Target, mouse T-cell receptor beta chain V region 3H.25: SKVIQTPRYLVKGQGQKAKMRCIPEKGHPVVFWYQQNKNNEFKFLINFQNQEVLQQIDMTEKRFSAECPSNSPCSLEIQSSEAGDSALYLCASSLFGTSDYTFGSGTRLLVIGKA

Starting nanobody (VHH): QVQLVETGGGLVQPGGSLRLSCAASGFTFSNYDTGWARQVPGKGLEWVSRILTIGTAHYQDSVKGRFTISRDNAKSTVYLQMNSLKPEDTAVYYCAKEQDDGGSAYDLWGQGTQVTVSS

In silico complex, binder last:
Amino acid sequence: SKVIQTPRYLVKGQGQKAKMRCIPEKGHPVVFWYQQNKNNEFKFLINFQNQEVLQQIDMTEKRFSAECPSNSPCSLEIQSSEAGDSALYLCASSLFGTSDYTFGSGTRLLVIGKA
Amino acid sequence: QVQLVETGGGLVQPGGSLRLSCAASGFTFSNYDTGWARQVPGKGLEWVSRILTIGTAHYQDSVKGRFTISRDNAKSTVYLQMNSLKPEDTAVYYCAKEQDDGGSAYDLWGQGTQVTVSS
């Protein structure tokens, strides 16, 4: 009855990889990732049905690596972090039909300068 | 300029009512399922209600019987009538549309409207 996201907080320097994980609610085959910026604007990133990507935006395809293995947590990884990636990353899961969306508490990513 | 804009939030006493509106522009509103989610600042989101293009409505258990979602395709607007409000309903309410009418991801969100239920 809940989605578990780890880590709660993540601090990375520009150019570093940033990886976060999500355990969907038991029995939910559809998994979603969203980015919520400091102005509370949401951006859809990618979703899965079981292990297969259903949809993703160009930014995710070009700048992120994501997977949902059958017996491991789902993951979302930014290949080279930028300041604009600082955001709350939300994972959600659902059954088909979307009436039972369950959201995780999120991973808060802060990207800081290299120095 | 594709957007969703929520209005109708405000301060209300427990037991009171509010009606939220979400005006859509820049896309063919009637083609998409839409709905409402809410977020207490600093906490996670929870979905509240969803209305399909065909008019079928779904509700989270905690609001069932108190909230009613509806849509007016001619005005490109979705509504949430909130009755018998409780302090637990205090949140920022976001309107969102789904990418497809088959229950895919919510890909467009409004900026939210604050609802505060307090004495």

The site is a strand face bearing target Phe32, Tyr34, Phe42, Phe44 and Gln55, bordered by a loop containing target Tyr101. The nanobody meets it with framework residues and CDR3. Numbering is sequential along each chain, and residues not marked as the target's belong to the nanobody. Every structure and outcome here reflects a computed view of the interface rather than a measurement.

## Mutant 1: position 101

Glutamate goes in place of Asp101, a CDR3 residue with no stable target contact. The mutation is predicted to boost binding greatly, and this mutant becomes the parent sequence. Glu101 makes no lasting contact either. A backbone hydrogen bond appears between Ser104 and target Ser99, so the effect may come through loop shape.

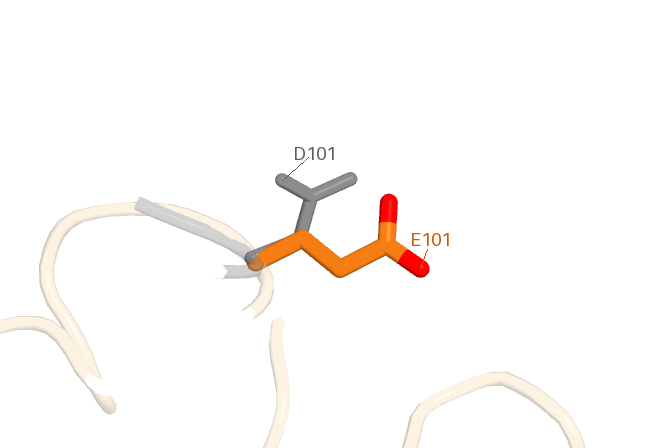
Glutamate (orange) in place of Asp101 (gray), with no target residue (blue in other close-ups) near enough to draw. Only one of the repeated predictions is pictured each time, with dashes for its possible hydrogen bonds; a bond that most other predictions lack is treated as absent in the text.

## Mutant 2: positions 103, 105 and 106

This mutant has histidine in place of Gly103, asparagine in place of Ala105 and histidine in place of Tyr106. Gly103 grazes the target, Ala105 rests on target Phe32 and Phe44, and Tyr106 lies against target Tyr34, Ser99 and Tyr101. Together the mutations are predicted to diminish binding sharply. His103 and Asn105 reach target Gln55, but His106 packs only against target Tyr101. The lost packing may matter, though no mutation is isolated.

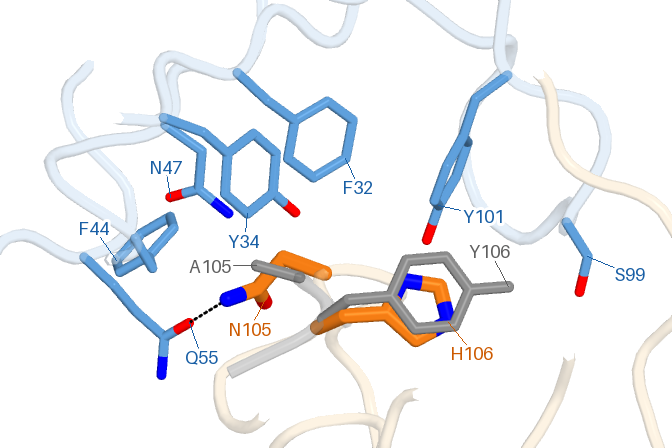
Asparagine in place of Ala105 and histidine in place of Tyr106, with target Tyr34, Phe44, Gln55 and Tyr101.

## Mutant 3: position 104

Aspartate in place of Ser104, whose backbone bonds to target Ser99, is predicted to diminish binding. Asp104 meets target Phe32 and bonds through its backbone to target Tyr101, while Glu98 and Tyr106 lose contacts with target Ser99. A larger, charged group may fit this turn poorly.

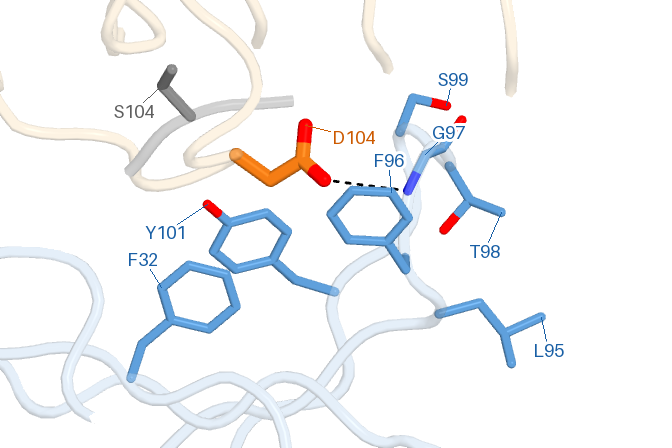
Aspartate in place of Ser104, with target Phe32, Ser99 and Tyr101.

## Mutant 4: positions 50, 102 and 106

Tyrosines go in place of Arg50 and Gly102, and aspartate in place of Tyr106. Arg50, in CDR2, leans on target Ser99, Gly102 brushes target Gly97, and Tyr106 contacts target Tyr34, Ser99 and Tyr101. The combination is predicted to diminish binding severely. No reliable pose emerges, so blaming a charge among aromatic rings is only a guess.

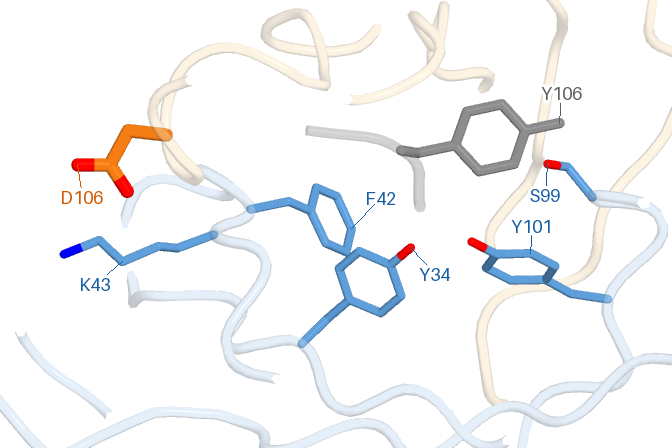
Aspartate in place of Tyr106, overlaid on the parent's pose beside target Tyr34 and Tyr101.

## Mutant 5: position 106

Leucine goes in place of Tyr106, which packs against target Tyr34 and Tyr101 and hydrogen-bonds to the backbone of target Ser99. This is predicted to boost binding and joins the parent sequence. Leu106 keeps both ring contacts and the backbone bond to target Tyr34. Some contacts with target Ser99 and Asp100 disappear, but framework Trp109 gains target Phe103. A compact hydrophobe probably lets the surfaces settle together.

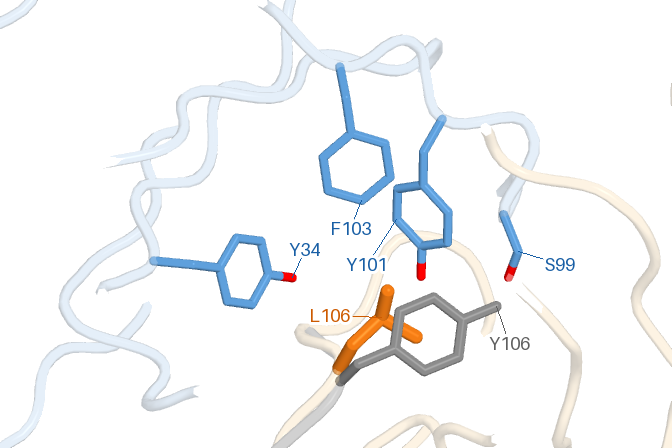
Leucine in place of Tyr106, with target Tyr34, Ser99, Tyr101 and Phe103.

## Mutant 6: position 102

With lysine in place of Gly102, which skims target Gly97, predicted binding is essentially unchanged, and the parent sequence stays. Lys102 makes the same glancing contact, so its side chain probably faces solvent.

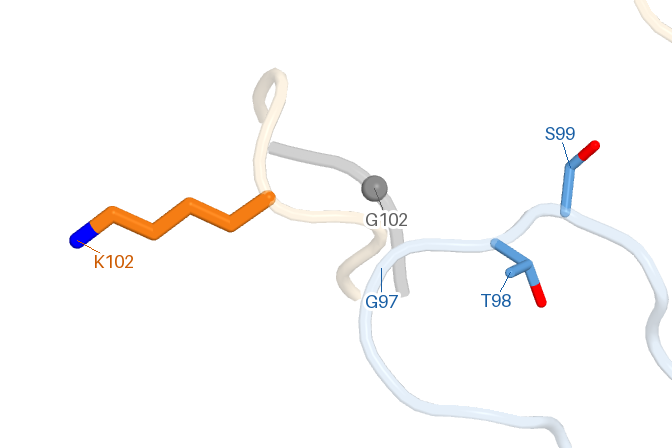
Lysine in place of Gly102, with target Gly97, Thr98 and Ser99.

## Mutant 7: position 106

Alanine goes in place of Leu106, which sits against target Tyr34 and Tyr101. The mutation is predicted to diminish binding strongly. The backbone bond to target Tyr34 survives, but both packing contacts vanish and Trp109 leaves target Phe103. A methyl group seems too small to fill the space.

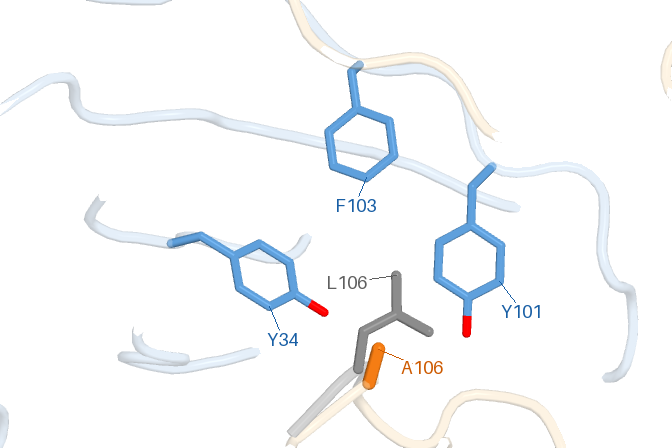
Alanine in place of Leu106, with target Tyr34, Tyr101 and Phe103.

## Mutant 8: position 106

Aspartate in place of Leu106, beside the same target tyrosines, is predicted to diminish binding greatly. The nanobody cannot be placed with confidence. Aspartate branches much as leucine does, which suggests that charge is the problem on this aromatic patch.

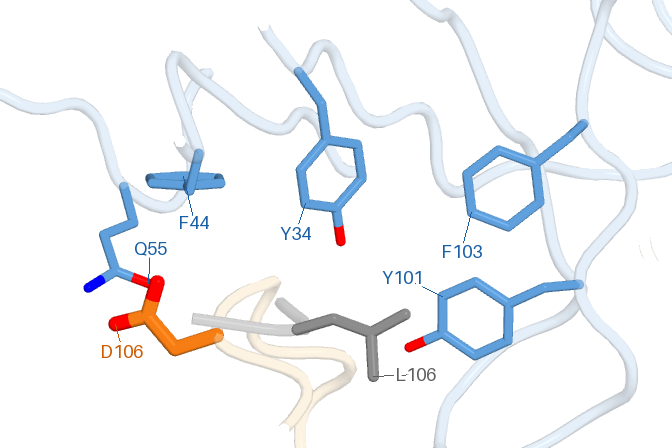
Aspartate in place of Leu106, with target Tyr34, Phe44 and Tyr101.

## Mutant 9: position 102

Phenylalanine goes in place of Gly102, at the fringe of target Gly97. Predicted binding holds about level, and glycine stays. The new ring lies against target Phe96, but this peripheral contact appears to add little.

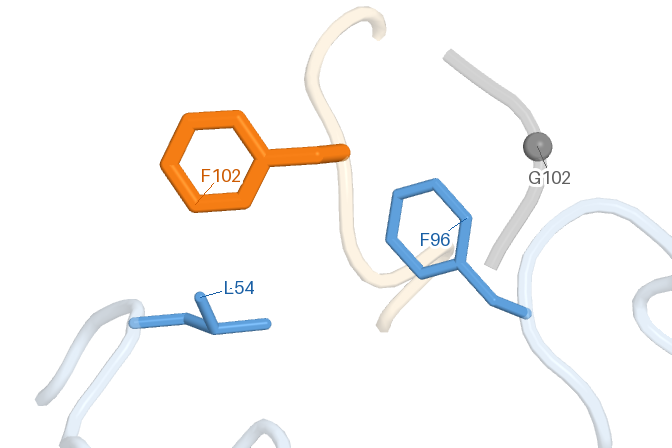
Phenylalanine in place of Gly102, with target Leu54 and Phe96 and the parent overlaid on the mutant's pose.

## Mutant 10: position 50

This mutant carries threonine in place of Arg50, which touches and hydrogen-bonds to target Ser99. The change is predicted to diminish binding sharply. Thr50 keeps the touch without the bond, the pose moves, and Ser104 loses its backbone bond to target Tyr101. Arginine's long polar reach likely steadies the target loop.

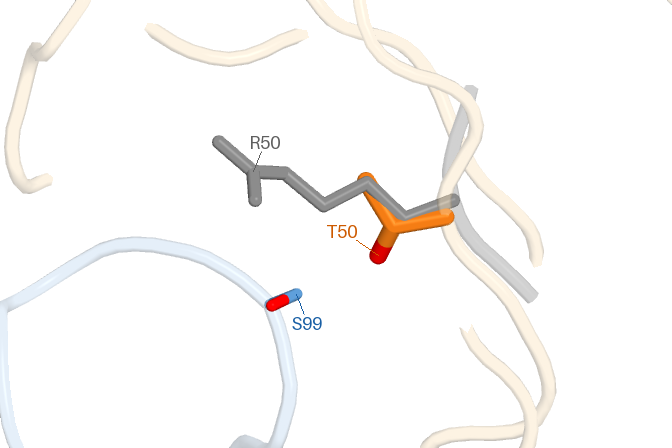
Threonine in place of Arg50, with target Ser99.

## Mutant 11: positions 50, 105 and 106

The mutations are methionine in place of Arg50, aspartate in place of Ala105 and tyrosine in place of Leu106. Arg50 bonds to target Ser99, while the other two cover target Phe32, Phe44, Tyr34 and Tyr101. The set is predicted to diminish binding severely and yields no trustworthy pose. Earlier parents dock with Tyr106, so one or both of the other mutations probably contribute.

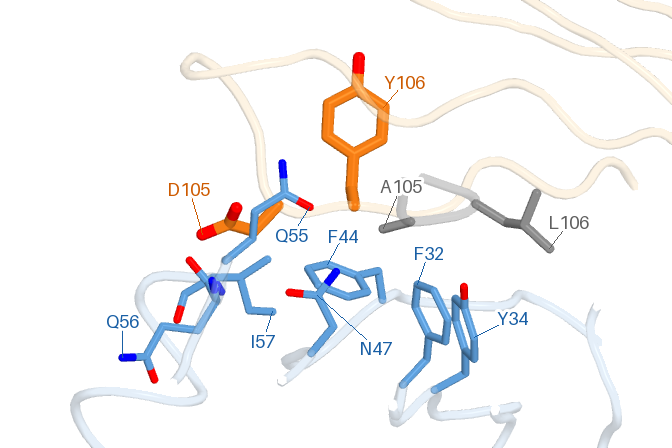
Aspartate in place of Ala105 and tyrosine in place of Leu106, overlaid on the parent's pose near target Phe32, Tyr34 and Phe44.

## Mutant 12: positions 50, 104 and 106

Lysines go in place of Arg50, Ser104 and Leu106, which between them hold target Ser99, Tyr101 and Tyr34. This is predicted to diminish binding greatly. Lys50 forms a salt bridge with target Asp100, but the other lysines hardly reach the target, and Gln99 loses target Gln55. New hydrogen bonds to target Asn47 and Glu41 apparently cannot replace the lost anchors.

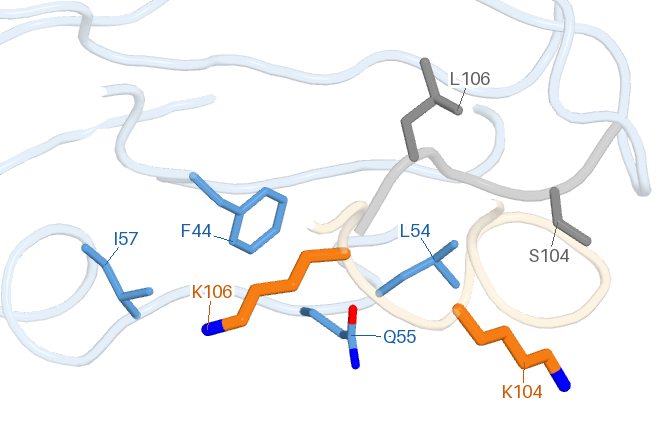
Lysines in place of Ser104 and Leu106, with target Phe44 and Gln55 and the parent overlaid on the mutant's pose.

## Mutant 13: position 107

Lysine in place of Asp107, a CDR3 residue in faint contact with target Phe44, is predicted to diminish binding strongly. Lys107 packs against that ring, yet Gln99 loses its bond to target Gln55 and Trp109 leaves target Tyr34. The charge reversal or added length may distort CDR3.

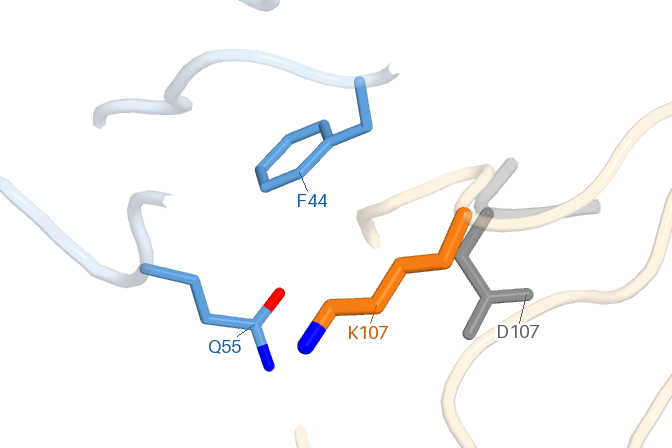
Lysine in place of Asp107, with target Phe44 and Gln55.

## Mutant 14: position 58

Tyrosine goes in place of His58, a CDR2 residue without a persistent target contact. The mutation is predicted to diminish binding. Tyr58 has no such contact either, and the interface offers no explanation.

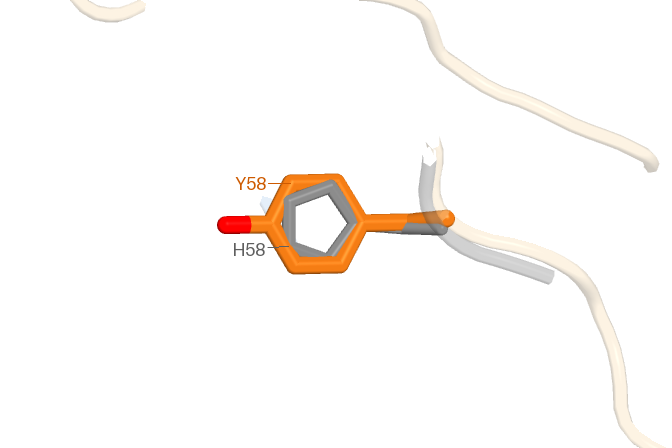
Tyrosine in place of His58, with no target residue near enough to draw.

## Mutant 15: position 105

Tryptophan in place of Ala105, which rests on target Phe32 and Phe44, is predicted to diminish binding sharply. Trp105 touches both rings and target Gln55, but the nanobody shifts and Gln99 loses its bond to that glutamine. The indole probably needs more room than the site offers.

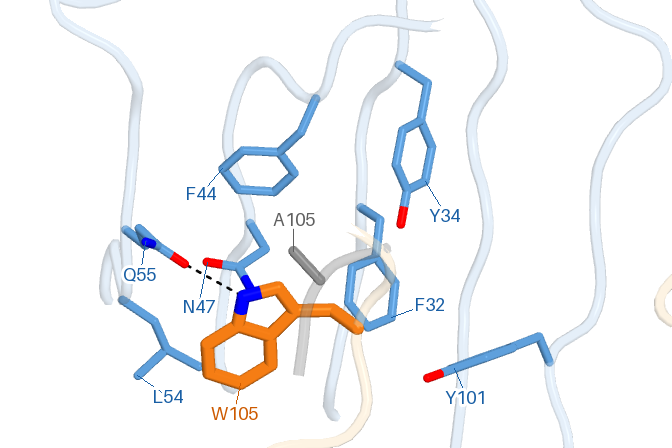
Tryptophan in place of Ala105, with target Phe32, Phe44 and Gln55.

## Mutant 16: position 104

Glycine in place of Ser104, whose backbone bonds to target Tyr101, is predicted to boost binding and enters the parent sequence. The same bond persists, so contacts do not explain the gain. Glycine may ease a tight turn, consistent with aspartate's poorer showing here.

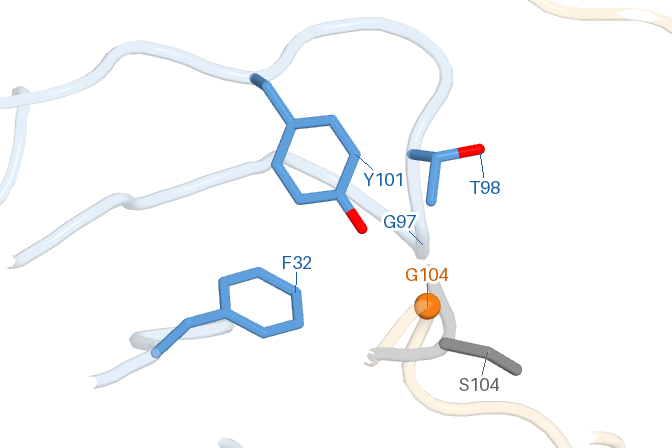
Glycine in place of Ser104, with target Phe32, Thr98 and Tyr101.

## Mutant 17: positions 99, 103 and 107

Leucine goes in place of Gln99, lysine in place of Gly103 and glycine in place of Asp107. Gln99 hydrogen-bonds to target Gln55, Gly103 skims the surface around target Phe32, and Asp107 brushes target Phe44. The trio is predicted to diminish binding greatly. Leu99 meets target Phe44 and Asp100 takes up the bond to target Gln55, but Lys103 finds no stable partner and Leu106 stops packing against target Tyr34. CDR3 seems to rearrange, with no single mutation clearly responsible.

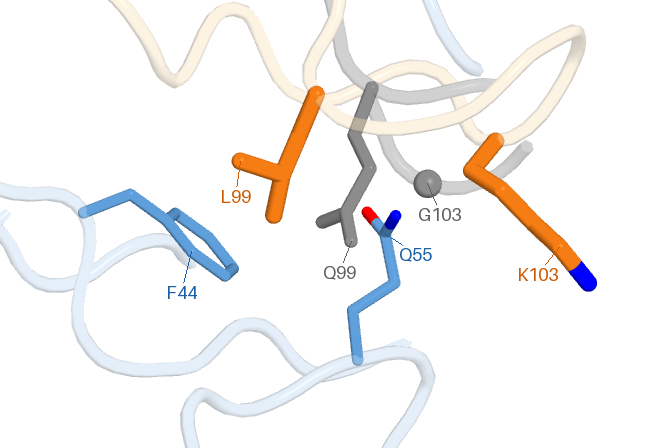
Leucine in place of Gln99 and lysine in place of Gly103, with target Phe44 and Gln55 and the parent overlaid on the mutant's pose.

## Mutant 18: positions 33, 58 and 103

Serines go in place of Asp33 and Gly103, and threonine in place of His58. Asp33, in CDR1, and His58 lack stable contacts, while Gly103 grazes target Phe32 and its neighbours. The trio is predicted to boost binding and joins the parent sequence. The new residues make glancing contact at most, but Asp100 gains a hydrogen bond to target Gln55 and the Gly104 backbone gains one to target Tyr34. The benefit looks indirect and cannot be assigned to one mutation.

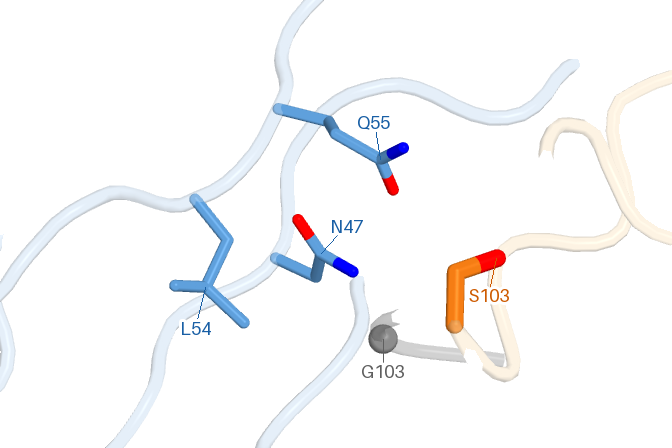
Serine in place of Gly103, with target Asn47, Leu54 and Gln55.

## Mutant 19: position 105

Threonine in place of Ala105, now resting on target Phe44, is predicted to diminish binding. Thr105 keeps that contact and hydrogen-bonds to target Asn47 and Gln55, while Asp100 loses target Gln55. As with tryptophan, extra bulk appears to disturb a neighbour's bond.

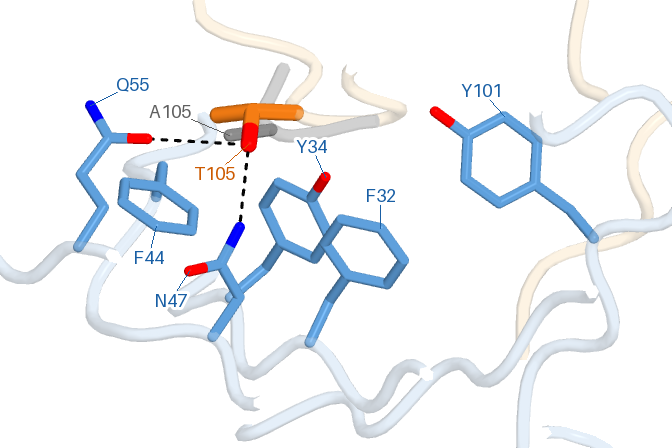
Threonine in place of Ala105, with target Phe44, Asn47 and Gln55.

## The resulting design

Mutant 18 ranks best overall. Relative to the start, its Ser33, Thr58, Glu101, Ser103, Gly104 and Leu106 are together predicted to boost binding greatly, and its interface is modelled with confidence.

Final sequence: QVQLVETGGGLVQPGGSLRLSCAASGFTFSNYSTGWARQVPGKGLEWVSRILTIGTATYQDSVKGRFTISRDNAKSTVYLQMNSLKPEDTAVYYCAKEQDEGSGALDLWGQGTQVTVSS

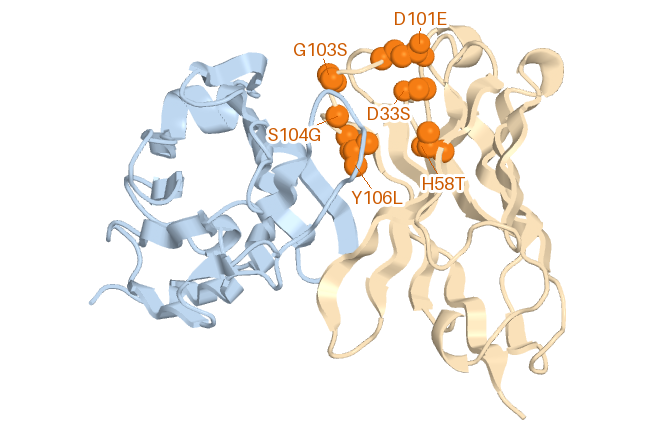
The final complex, with the target pale blue, the nanobody pale orange and side chains that differ from the start as orange spheres.

The predictions favor hydrophobic cover for the target's aromatic face. Leucine is the best residue tried at 106, packing against target Tyr34 and Tyr101, and a small alanine at 105 suits target Phe44. Framework Leu45, Trp47, Tyr94 and Trp109 extend the cover across target Tyr34, Phe42, Tyr101 and Phe103.

Around that core they favor polar anchors: Arg50 reaching the target loop, now at target Thr98, Gln39 bonding to target Gln36, and Gln99 and Asp100 bonding to target Gln55. Glycine suits 104, where the backbone does the bonding. Glutamate at 101 and aspartate at 107 are preferred despite little direct contact, while 102 tolerates lysine or phenylalanine.

The changes to avoid are a tiny or charged residue at 106, added bulk at 105, aspartate at 104, lysine at 107, tyrosine at 58 and loss of Arg50. In these models, a new contact often fails to repay the loss of an existing anchor.